# A nanobody on an acidic face of a DUF4440 domain protein

The surface in play is a stretch of helix, rich in acidic side chains and dotted with greasy ones, bordered by a strand and nearby loops. It belongs to a DUF4440 domain-containing protein from Granulicella aggregans, and the binder is a nanobody that covers it with its three variable loops, CDR1, CDR2 and CDR3. Every structure here is a model, and every effect on binding is a computational call, drawn from how a structure prediction model scores the interface; nothing is measured.

Target sequence: MATHAYDFQPSAAFIEPIRRSELSDHLLDLETMLFDPSVRRDINTVADLLTDDFREFGSSGRVYTKLDILAELSTEQPAMITLSDFTCDLVSPTVALVTYKSFATLDSRSGSQALRSSLWVLKPGDTRYGIGPREGTWQMQFHQGTRI

Starting binder sequence: QVQLVESGGGLVQAGGSLRLSCAASGRTFIILLMGWFRQAPGKEREFVAAIRRRNGKTYYADSVKGRFTISRDNAKNTVYLQMNSLKPEDTAVYYCAANWNGIGAFVNAEYYDYWGQGTQVTVSS

Residues are numbered sequentially along each chain. In the starting model, binder CDR1 meets the target around V39, D42 and T45, with L32 against D29, L30 and M33. CDR2 brings R52, R54 and K57 to the acidic D25 and D29. CDR3 spreads W100 over D48 and L49, places N101 by H26 and W138, and reaches E22 and E135 with F106 and Y111. Each mutant below is compared with the working design, meaning the best binder so far.

## 1. A105R

Problem: Binder position 105 lies in CDR3, near target E135. Would A105R likely compromise the hold of the binder on the target?

Solution: Unlikely; with A105R the hold would probably tighten, by a plain margin. The small alanine has only slight contact with E135. The arginine forms salt bridges with target E16 and E22 and rests against E16 and R19. A positive side chain plausibly suits this acidic pair, even with the like charge of R19 close by. The modelled pose also shifts, and binder Y111 gains a hydrogen bond to H26, so the new side chain may not account for everything. R105 joins the working design.

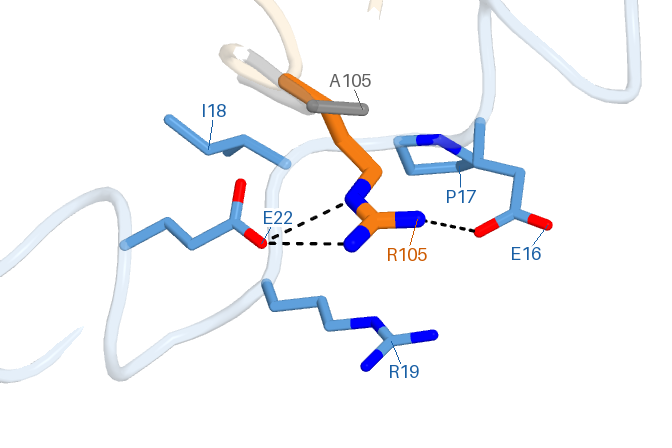
Close-up of A105R, with the old binder laid onto the new pose: old side chain gray, new one orange, and target residues E16, P17, I18, R19 and E22 blue. Dashes in these pictures mark polar contacts in a single prediction; a bond that most other predictions lack is treated as absent in the text.

## 2. R27K + I30N + R105H

Problem: Two swaps fall in CDR1, at 27 and 30, and one in CDR3, at 105. Does R27K + I30N + R105H help or hurt?

Solution: R27K + I30N + R105H hurts, and the predicted loss is large. K27 keeps the salt bridge with target D42 but drops the hydrogen bond to T45. N30 trades greasy contact with T45 for a hydrogen bond. H105 loses the salt bridges to E16 and E22 and only grazes P17 and I18. The missing charge pairs at 105 are a likely factor, but three swaps together leave the blame shared. The working design stays as it is.

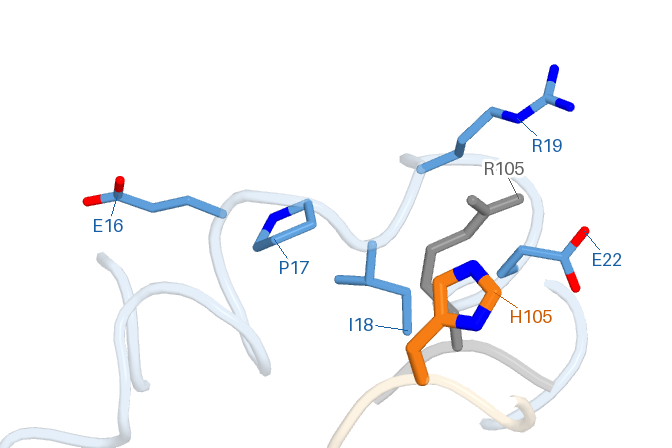
Close-up of R105H, with target residues E16, P17, I18, R19 and E22.

## 3. R27K + N108P

Problem: R27 in CDR1 pairs with target D42, while N108 in CDR3 lies loosely near F14, I15 and E16. Compare the R27K + N108P variant with the working design: which is predicted to bind the target more tightly?

Solution: Neither; R27K + N108P and the working design look equivalent in the prediction. K27 again keeps the D42 salt bridge and loses the T45 hydrogen bond. P108 has no steady target contact, but N108 has little to lose. Lysine carries the same positive charge as arginine, which may be why the change is tolerated. Elsewhere, R105 loses its salt bridge with E22, while backbone hydrogen bonds appear from G102 to H26 and between I103 and G136. Neither swap is carried forward.

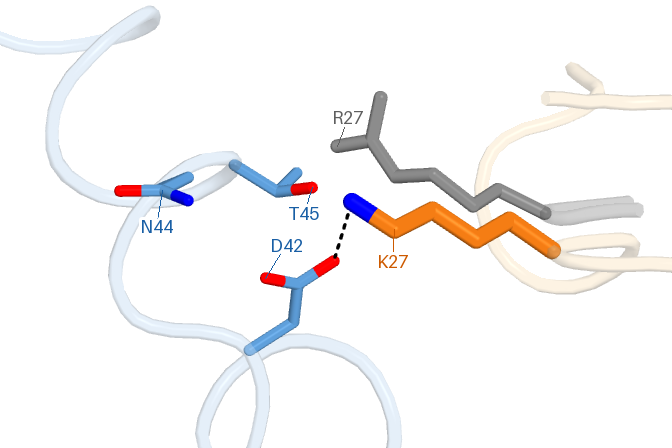
Close-up of R27K, with target residues D42, N44 and T45.

## 4. F29V + N101G + R105Y

Problem: F29 in CDR1 rests against target V39 and D42, and N101 in CDR3 hydrogen-bonds to H26 and to the backbone of W138. Thinking about F29V + N101G + R105Y for the binder. Worth it?

Solution: Probably not; with F29V + N101G + R105Y, binding is predicted to fall by a large margin. V29 keeps V39 but loses D42. G101 has no side chain to hold the hydrogen bonds of N101. Y105 gains a hydrogen bond to R19 and contact with I15, but it cannot replace the salt bridges to E16 and E22. The pose shifts too, so no single swap can be blamed. The working design is unchanged.

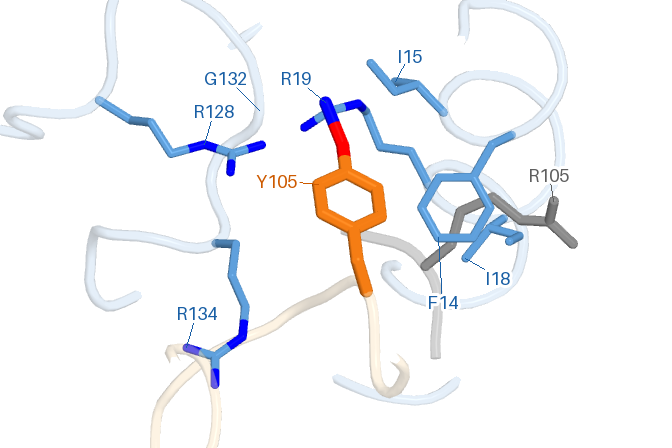
Close-up of R105Y, with target residues F14, I15, I18, R19, R128, G132 and R134.

## 5. I30G + R105Y

Problem: I30 in CDR1 lies against target T45, and R105 in CDR3 pairs with E16 and E22. Does I30G + R105Y weaken binding?

Solution: Yes, I30G + R105Y is predicted to weaken it, and greatly. G30 gives up the contact with T45 and only grazes M33. Y105 has just slight contact with R19, and both of its predecessor's salt bridges are gone. R52 picks up a salt bridge with E22, which evidently does not compensate. Lost charge pairing at 105 and lost bulk at 30 both fit the fall, but the pair cannot be separated. Neither swap is kept.

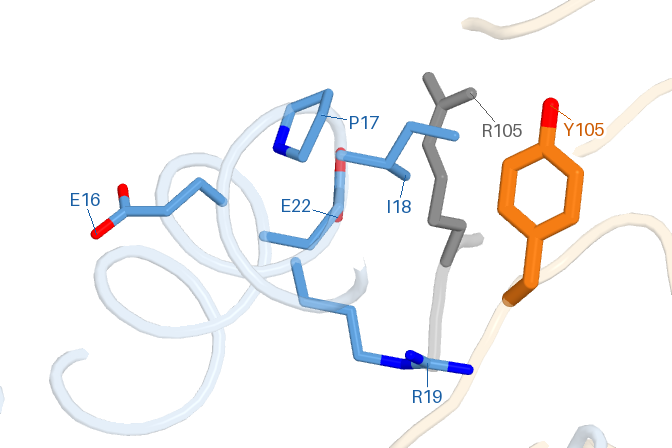
Close-up of R105Y, with target residues E16, P17, I18, R19 and E22.

## 6. R54V

Problem: R54 in CDR2 forms salt bridges with target D25 and D29 and lies along L28, D29 and T32. Would you expect R54V to help this binder engage the target?

Solution: No, R54V should hinder engagement, by a plain margin in the prediction. V54 keeps only the contact with T32. Both salt bridges go, and R52 also loses its contact with D29. This swap is tested alone, so the fall can be laid to it: a short, uncharged side chain seems a poor partner for two aspartates. R54 stays in the working design.

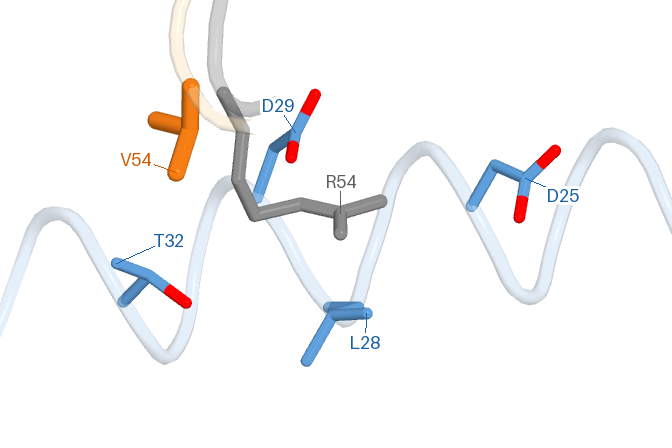
Close-up of R54V, with target residues D25, L28, D29 and T32.

## 7. N101T + G102A + V107N

Problem: All three swaps are in CDR3. N101 touches H26, L30, T137 and W138 of the target, G102 only grazes H26, and V107 has no steady contact. Would N101T + G102A + V107N likely compromise the hold of the binder on the target?

Solution: Yes, N101T + G102A + V107N likely compromises it, with a large predicted loss. T101 keeps only slight contact with H26, so the hydrogen bonds of N101 disappear. A102 still just grazes H26, and N107 makes no steady contact. The contacts point towards 101, though a shifted pose and three joint swaps leave that unproven. The working design stands.

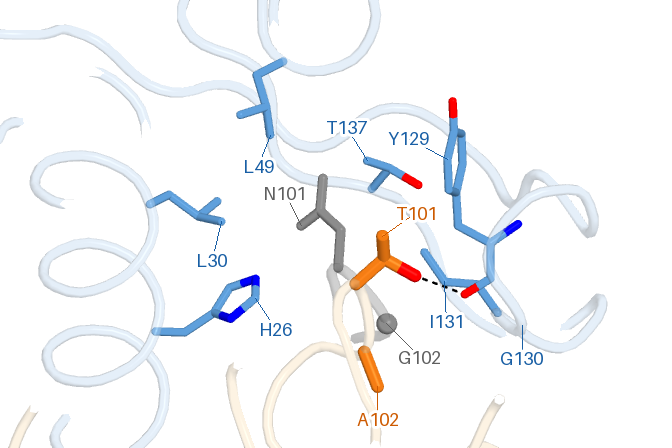
Close-up of N101T and G102A, with target residues H26, L30, L49, Y129, G130, I131 and T137.

## 8. F29V + N101L

Problem: F29 in CDR1 meets target V39 and D42, and N101 in CDR3 bonds to H26 and W138. Does F29V + N101L help or hurt?

Solution: F29V + N101L hurts; the predicted drop is plain. V29 holds on to V39 but not D42. L101 rests against T137 and loses the hydrogen bonds, which a greasy side chain cannot make. R54 gains a salt bridge with D36 while leaving L28 and its contact surface on D29. Smaller bulk at 29 and lost polarity at 101 could each contribute. Neither swap is carried forward.

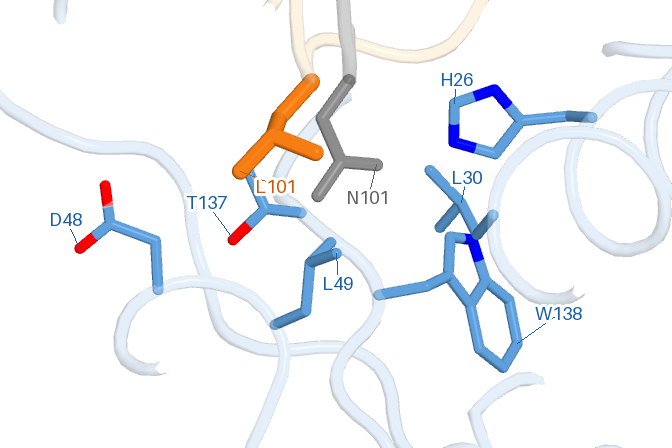
Close-up of N101L, with target residues H26, L30, D48, L49, T137 and W138.

## 9. F29Y + G102F + Y111H

Problem: One swap is in CDR1, at 29, and two are in CDR3. G102 only grazes target H26, while Y111 hydrogen-bonds to it. Compare the F29Y + G102F + Y111H variant with the working design: which is predicted to bind the target more tightly?

Solution: The F29Y + G102F + Y111H variant, by a plain margin. Y29 keeps V39 and D42, adds S38, and hydrogen-bonds to D42. F102 now covers R128, I131 and G136, where glycine had no side chain to offer. H111 leaves H26 for the backbone of Y129 and contact with I131. N101 loses its hydrogen bond to H26 as the pose shifts. Added aromatic surface is a plausible reason, but the three swaps share the credit. All three enter the working design.

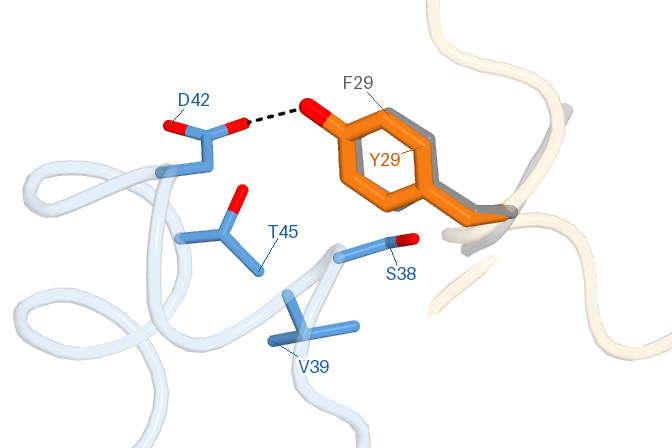
Close-up of F29Y, with target residues S38, V39, D42 and T45.

## 10. Y29V + F102K + R105Y

Problem: In the working design's new pose, R105 in CDR3 forms a salt bridge with target E135 and bonds to the backbone of E16. Y29 in CDR1 and F102 in CDR3 also make broad contact. Thinking about Y29V + F102K + R105Y for the binder. Worth it?

Solution: Probably not; with Y29V + F102K + R105Y, binding is predicted to fall by a large margin. V29 retains only V39. K102 barely meets H26, G136 and T137, losing the surface F102 covers. Y105 still bonds to the E16 backbone but has no charge for E135. Hydrogen bonds from N108, E110 and H111 to the Y129 backbone vanish as well. Losses this widespread cannot be assigned to one swap. The working design is unchanged.

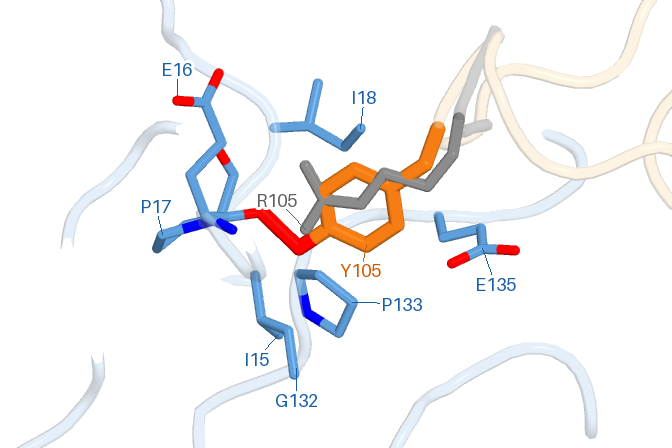
Close-up of R105Y, with target residues I15, E16, P17, I18, G132, P133 and E135.

## 11. K57N + F106R

Problem: K57 in CDR2 forms a salt bridge with target D25, and F106 in CDR3 lies against E22. Does K57N + F106R weaken binding?

Solution: No, with K57N + F106R predicted binding looks unaffected. N57 only grazes D25, so that salt bridge is lost. R106 forms a new one with E22, as its positive charge allows. One charge pair gained for one lost may balance out, though the pair cannot show whether either swap matters alone. Neither is carried forward.

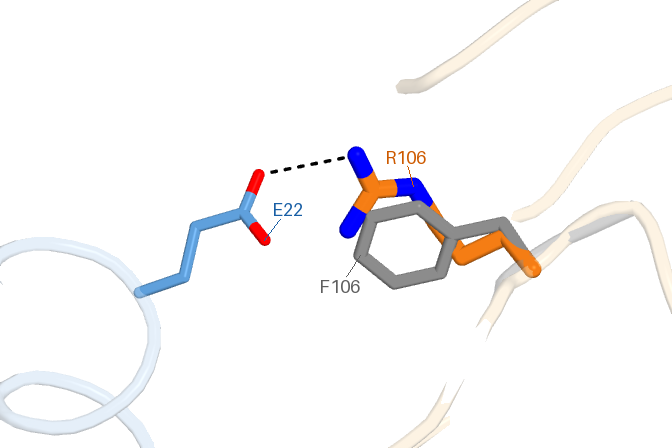
Close-up of F106R, with target residue E22.

## 12. R27H + R105F

Problem: R27 in CDR1 pairs with target D42 and bonds to T45, while R105 in CDR3 pairs with E135. Would you expect R27H + R105F to help this binder engage the target?

Solution: No, R27H + R105F should hinder engagement, with a plain predicted loss. H27 only grazes D42, and F105 only grazes E135. Two salt bridges vanish at once, and neither new side chain offers a dependable positive charge. That fits the fall without dividing it between them. The working design keeps both arginines.

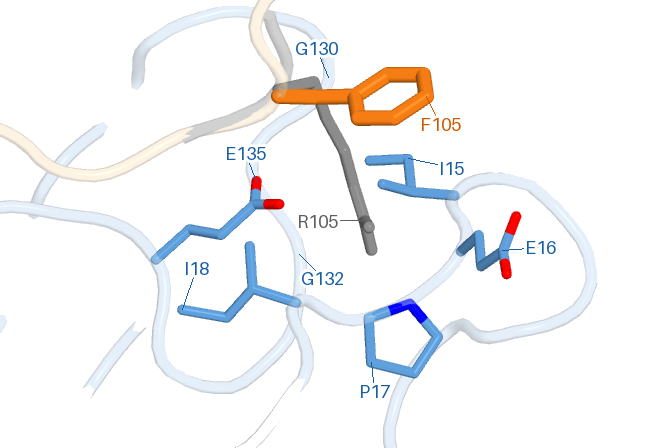
Close-up of R105F, with target residues I15, E16, P17, I18, G130, G132 and E135.

## 13. G104F

Problem: G104 in CDR3 has only slight contact with target I18 and E135. Would G104F likely compromise the hold of the binder on the target?

Solution: Yes, G104F likely compromises it, by a plain margin. F104 touches the same two residues just as lightly, so its bulk buys nothing there. Next door, R105 loses its salt bridge with E135, keeping a backbone hydrogen bond to it instead, and N108 loses its bond to the Y129 backbone. The swap is alone, so the predicted fall is its own; disturbing its neighbours is the likely route. G104 stays.

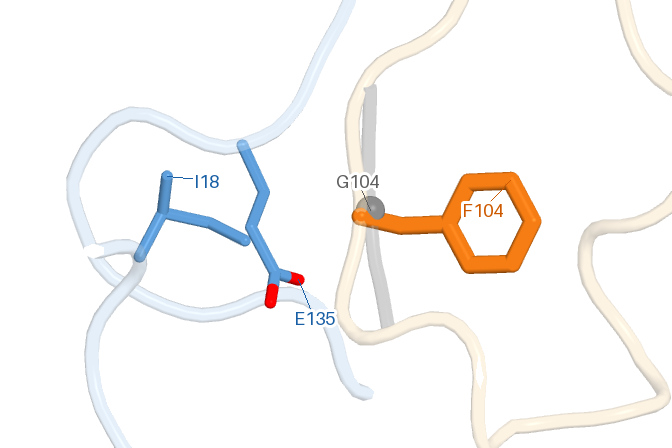
Close-up of G104F, with target residues I18 and E135.

## 14. N101S + R105Y + N108E

Problem: These CDR3 swaps touch three different roles. N101 has light contact with several target residues, R105 pairs with E135, and N108 bonds to the backbone of Y129. Does N101S + R105Y + N108E help or hurt?

Solution: N101S + R105Y + N108E hurts, with a large predicted loss. S101 forms a backbone hydrogen bond to H26, but Y105 only grazes I15 and E16, and E108 has no steady contact. New salt bridges from R52 and K57 to E22, and from D113 to R134, do not rescue the mutant. Losing the charge at 105 is a plausible part of the cause, not a proven whole. Nothing is carried forward.

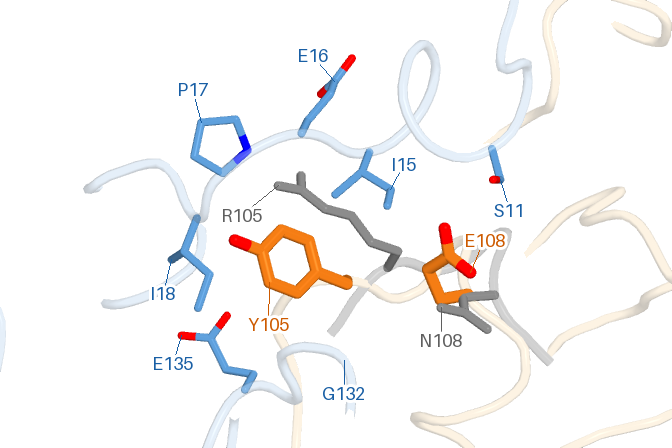
Close-up of R105Y and N108E, with target residues S11, I15, E16, P17, I18, G132 and E135.

## 15. F102M + R105M + D113G

Problem: In CDR3, F102 covers target R128, I131 and G136, R105 pairs with E135, and D113 pairs with R128. Compare the F102M + R105M + D113G variant with the working design: which is predicted to bind the target more tightly?

Solution: The working design does; F102M + R105M + D113G falls behind by a plain margin. M102 keeps only G136. M105 still lies against E135 and gains a backbone hydrogen bond to it, but the salt bridge is gone. G113 has no side chain to pair with R128. Two lost charge pairs and a smaller contact at 102 all fit the result, in unknown proportion. The working design is unchanged.

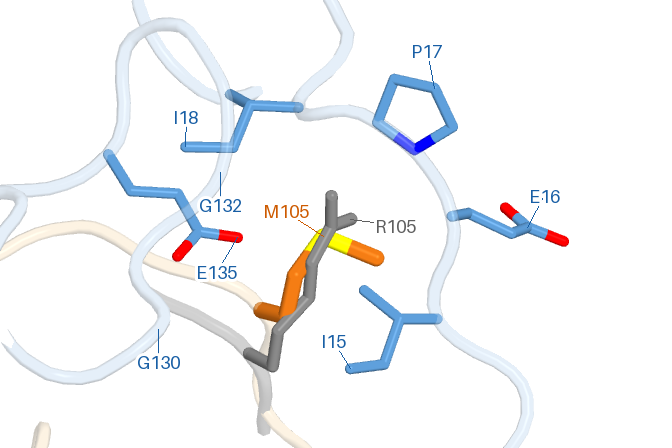
Close-up of R105M, with target residues I15, E16, P17, I18, G130, G132 and E135.

## 16. Y29S + R52N

Problem: Y29 in CDR1 lies over target S38, V39 and D42, and R52 in CDR2 forms a salt bridge with D29. Thinking about Y29S + R52N for the binder. Worth it?

Solution: Probably not; with Y29S + R52N, binding is predicted to fall by a large margin. S29 only grazes M33 and V39, being far smaller than tyrosine. N52 keeps a hydrogen bond to D29 but, uncharged, gives up the salt bridge and the contact with D25. Both losses point the same way and cannot be ranked. Neither swap is kept.

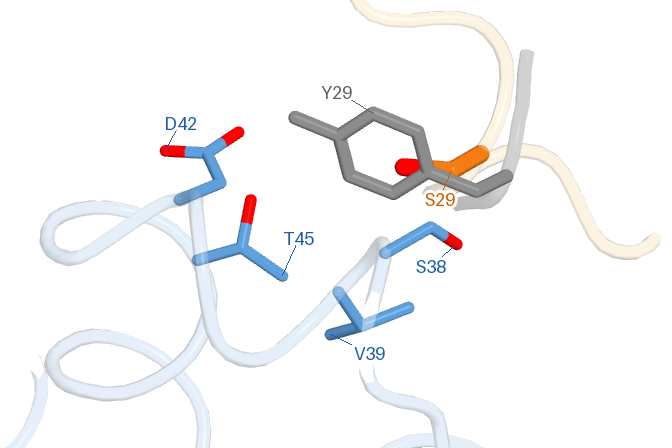
Close-up of Y29S, with target residues S38, V39, D42 and T45.

## 17. Y29F + Y59F

Problem: Y29 in CDR1 hydrogen-bonds to target D42, and Y59 in CDR2 only grazes E22. Each swap removes one hydroxyl. Does Y29F + Y59F weaken binding?

Solution: No, with Y29F + Y59F predicted binding looks unaffected. F29 loses the hydrogen bond but still lies against S38, V39 and D42. F59 loses a contact that was slight anyway. The aromatic ring at 29 may matter more than its hydroxyl. With no predicted gain, the working design keeps both tyrosines.

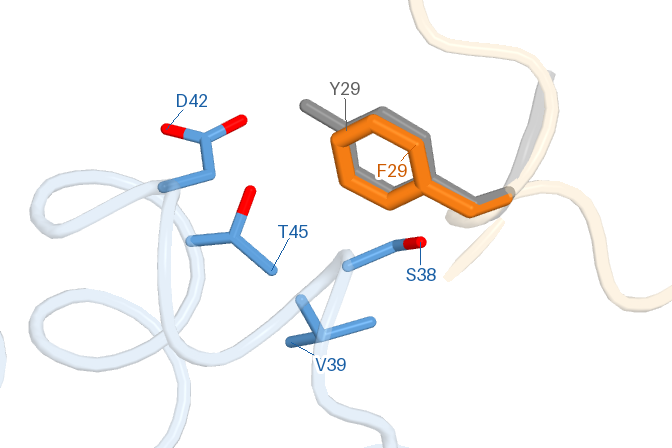
Close-up of Y29F, with target residues S38, V39, D42 and T45.

## 18. L32I + Y112W

Problem: L32 in CDR1 sits against target D29, L30 and M33, and Y112 in CDR3 only grazes R128. Would you expect L32I + Y112W to help this binder engage the target?

Solution: Yes, L32I + Y112W should help, by a plain margin in the prediction. Yet the swapped residues barely change their contacts: I32 meets the same three residues, and W112 still grazes R128. Elsewhere, R54 gains a salt bridge with D25 and R52 regains contact with D29, while E110 loses its bond to the Y129 backbone. The contacts do not clearly explain the gain or say which swap brings it. Both enter the working design.

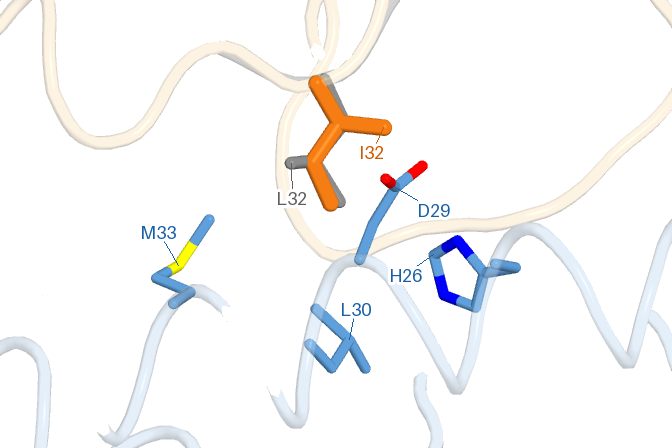
Close-up of L32I, with target residues H26, D29, L30 and M33.

## The best design

The overall best is the design from mutant 18, which carries F29Y + L32I + G102F + A105R + Y111H + Y112W relative to the start. It is predicted to bind far better than the starting binder, with a confident modelled interface.

Best binder sequence: QVQLVESGGGLVQAGGSLRLSCAASGRTYIIILMGWFRQAPGKEREFVAAIRRRNGKTYYADSVKGRFTISRDNAKNTVYLQMNSLKPEDTAVYYCAANWNFIGRFVNAEHWDYWGQGTQVTVSS

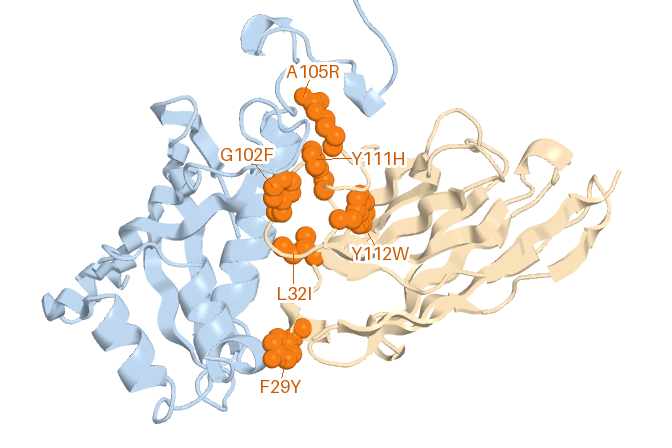
The whole final complex, target pale blue and binder pale orange, with the side chains that differ from the start as orange spheres.

## What this target wants from a binder

The predictions favor positive side chains facing the target's acidic residues. R54, opposite D25 and D29, has the clearest support, since R54V falls on its own. R105 is next: A105R gains alone, and every mutant replacing that arginine with histidine, tyrosine, phenylalanine or methionine falls, though always alongside other swaps. At 27, lysine appears tolerated and histidine sits in a losing pair, which hints that a lasting positive charge is what D42 asks for. R52 probably helps at D29, but its only test is shared. K57 looks less critical, at least when F106R comes with it.

Greasy and aromatic contacts fill the rest. Position 29 seems to want an aromatic ring over V39 and D42; valine and serine appear only in losing mutants. Position 32 suits a branched greasy side chain against L30 and M33. Phenylalanine at 102 belongs to a winning set, and its lysine and methionine replacements to losing ones.

The things to avoid are stripping charge from 54 or 105, shrinking 29, and adding bulk at G104. Replacing N101 is also a risk: glycine, threonine, leucine and serine all sit in losing mutants, though never alone.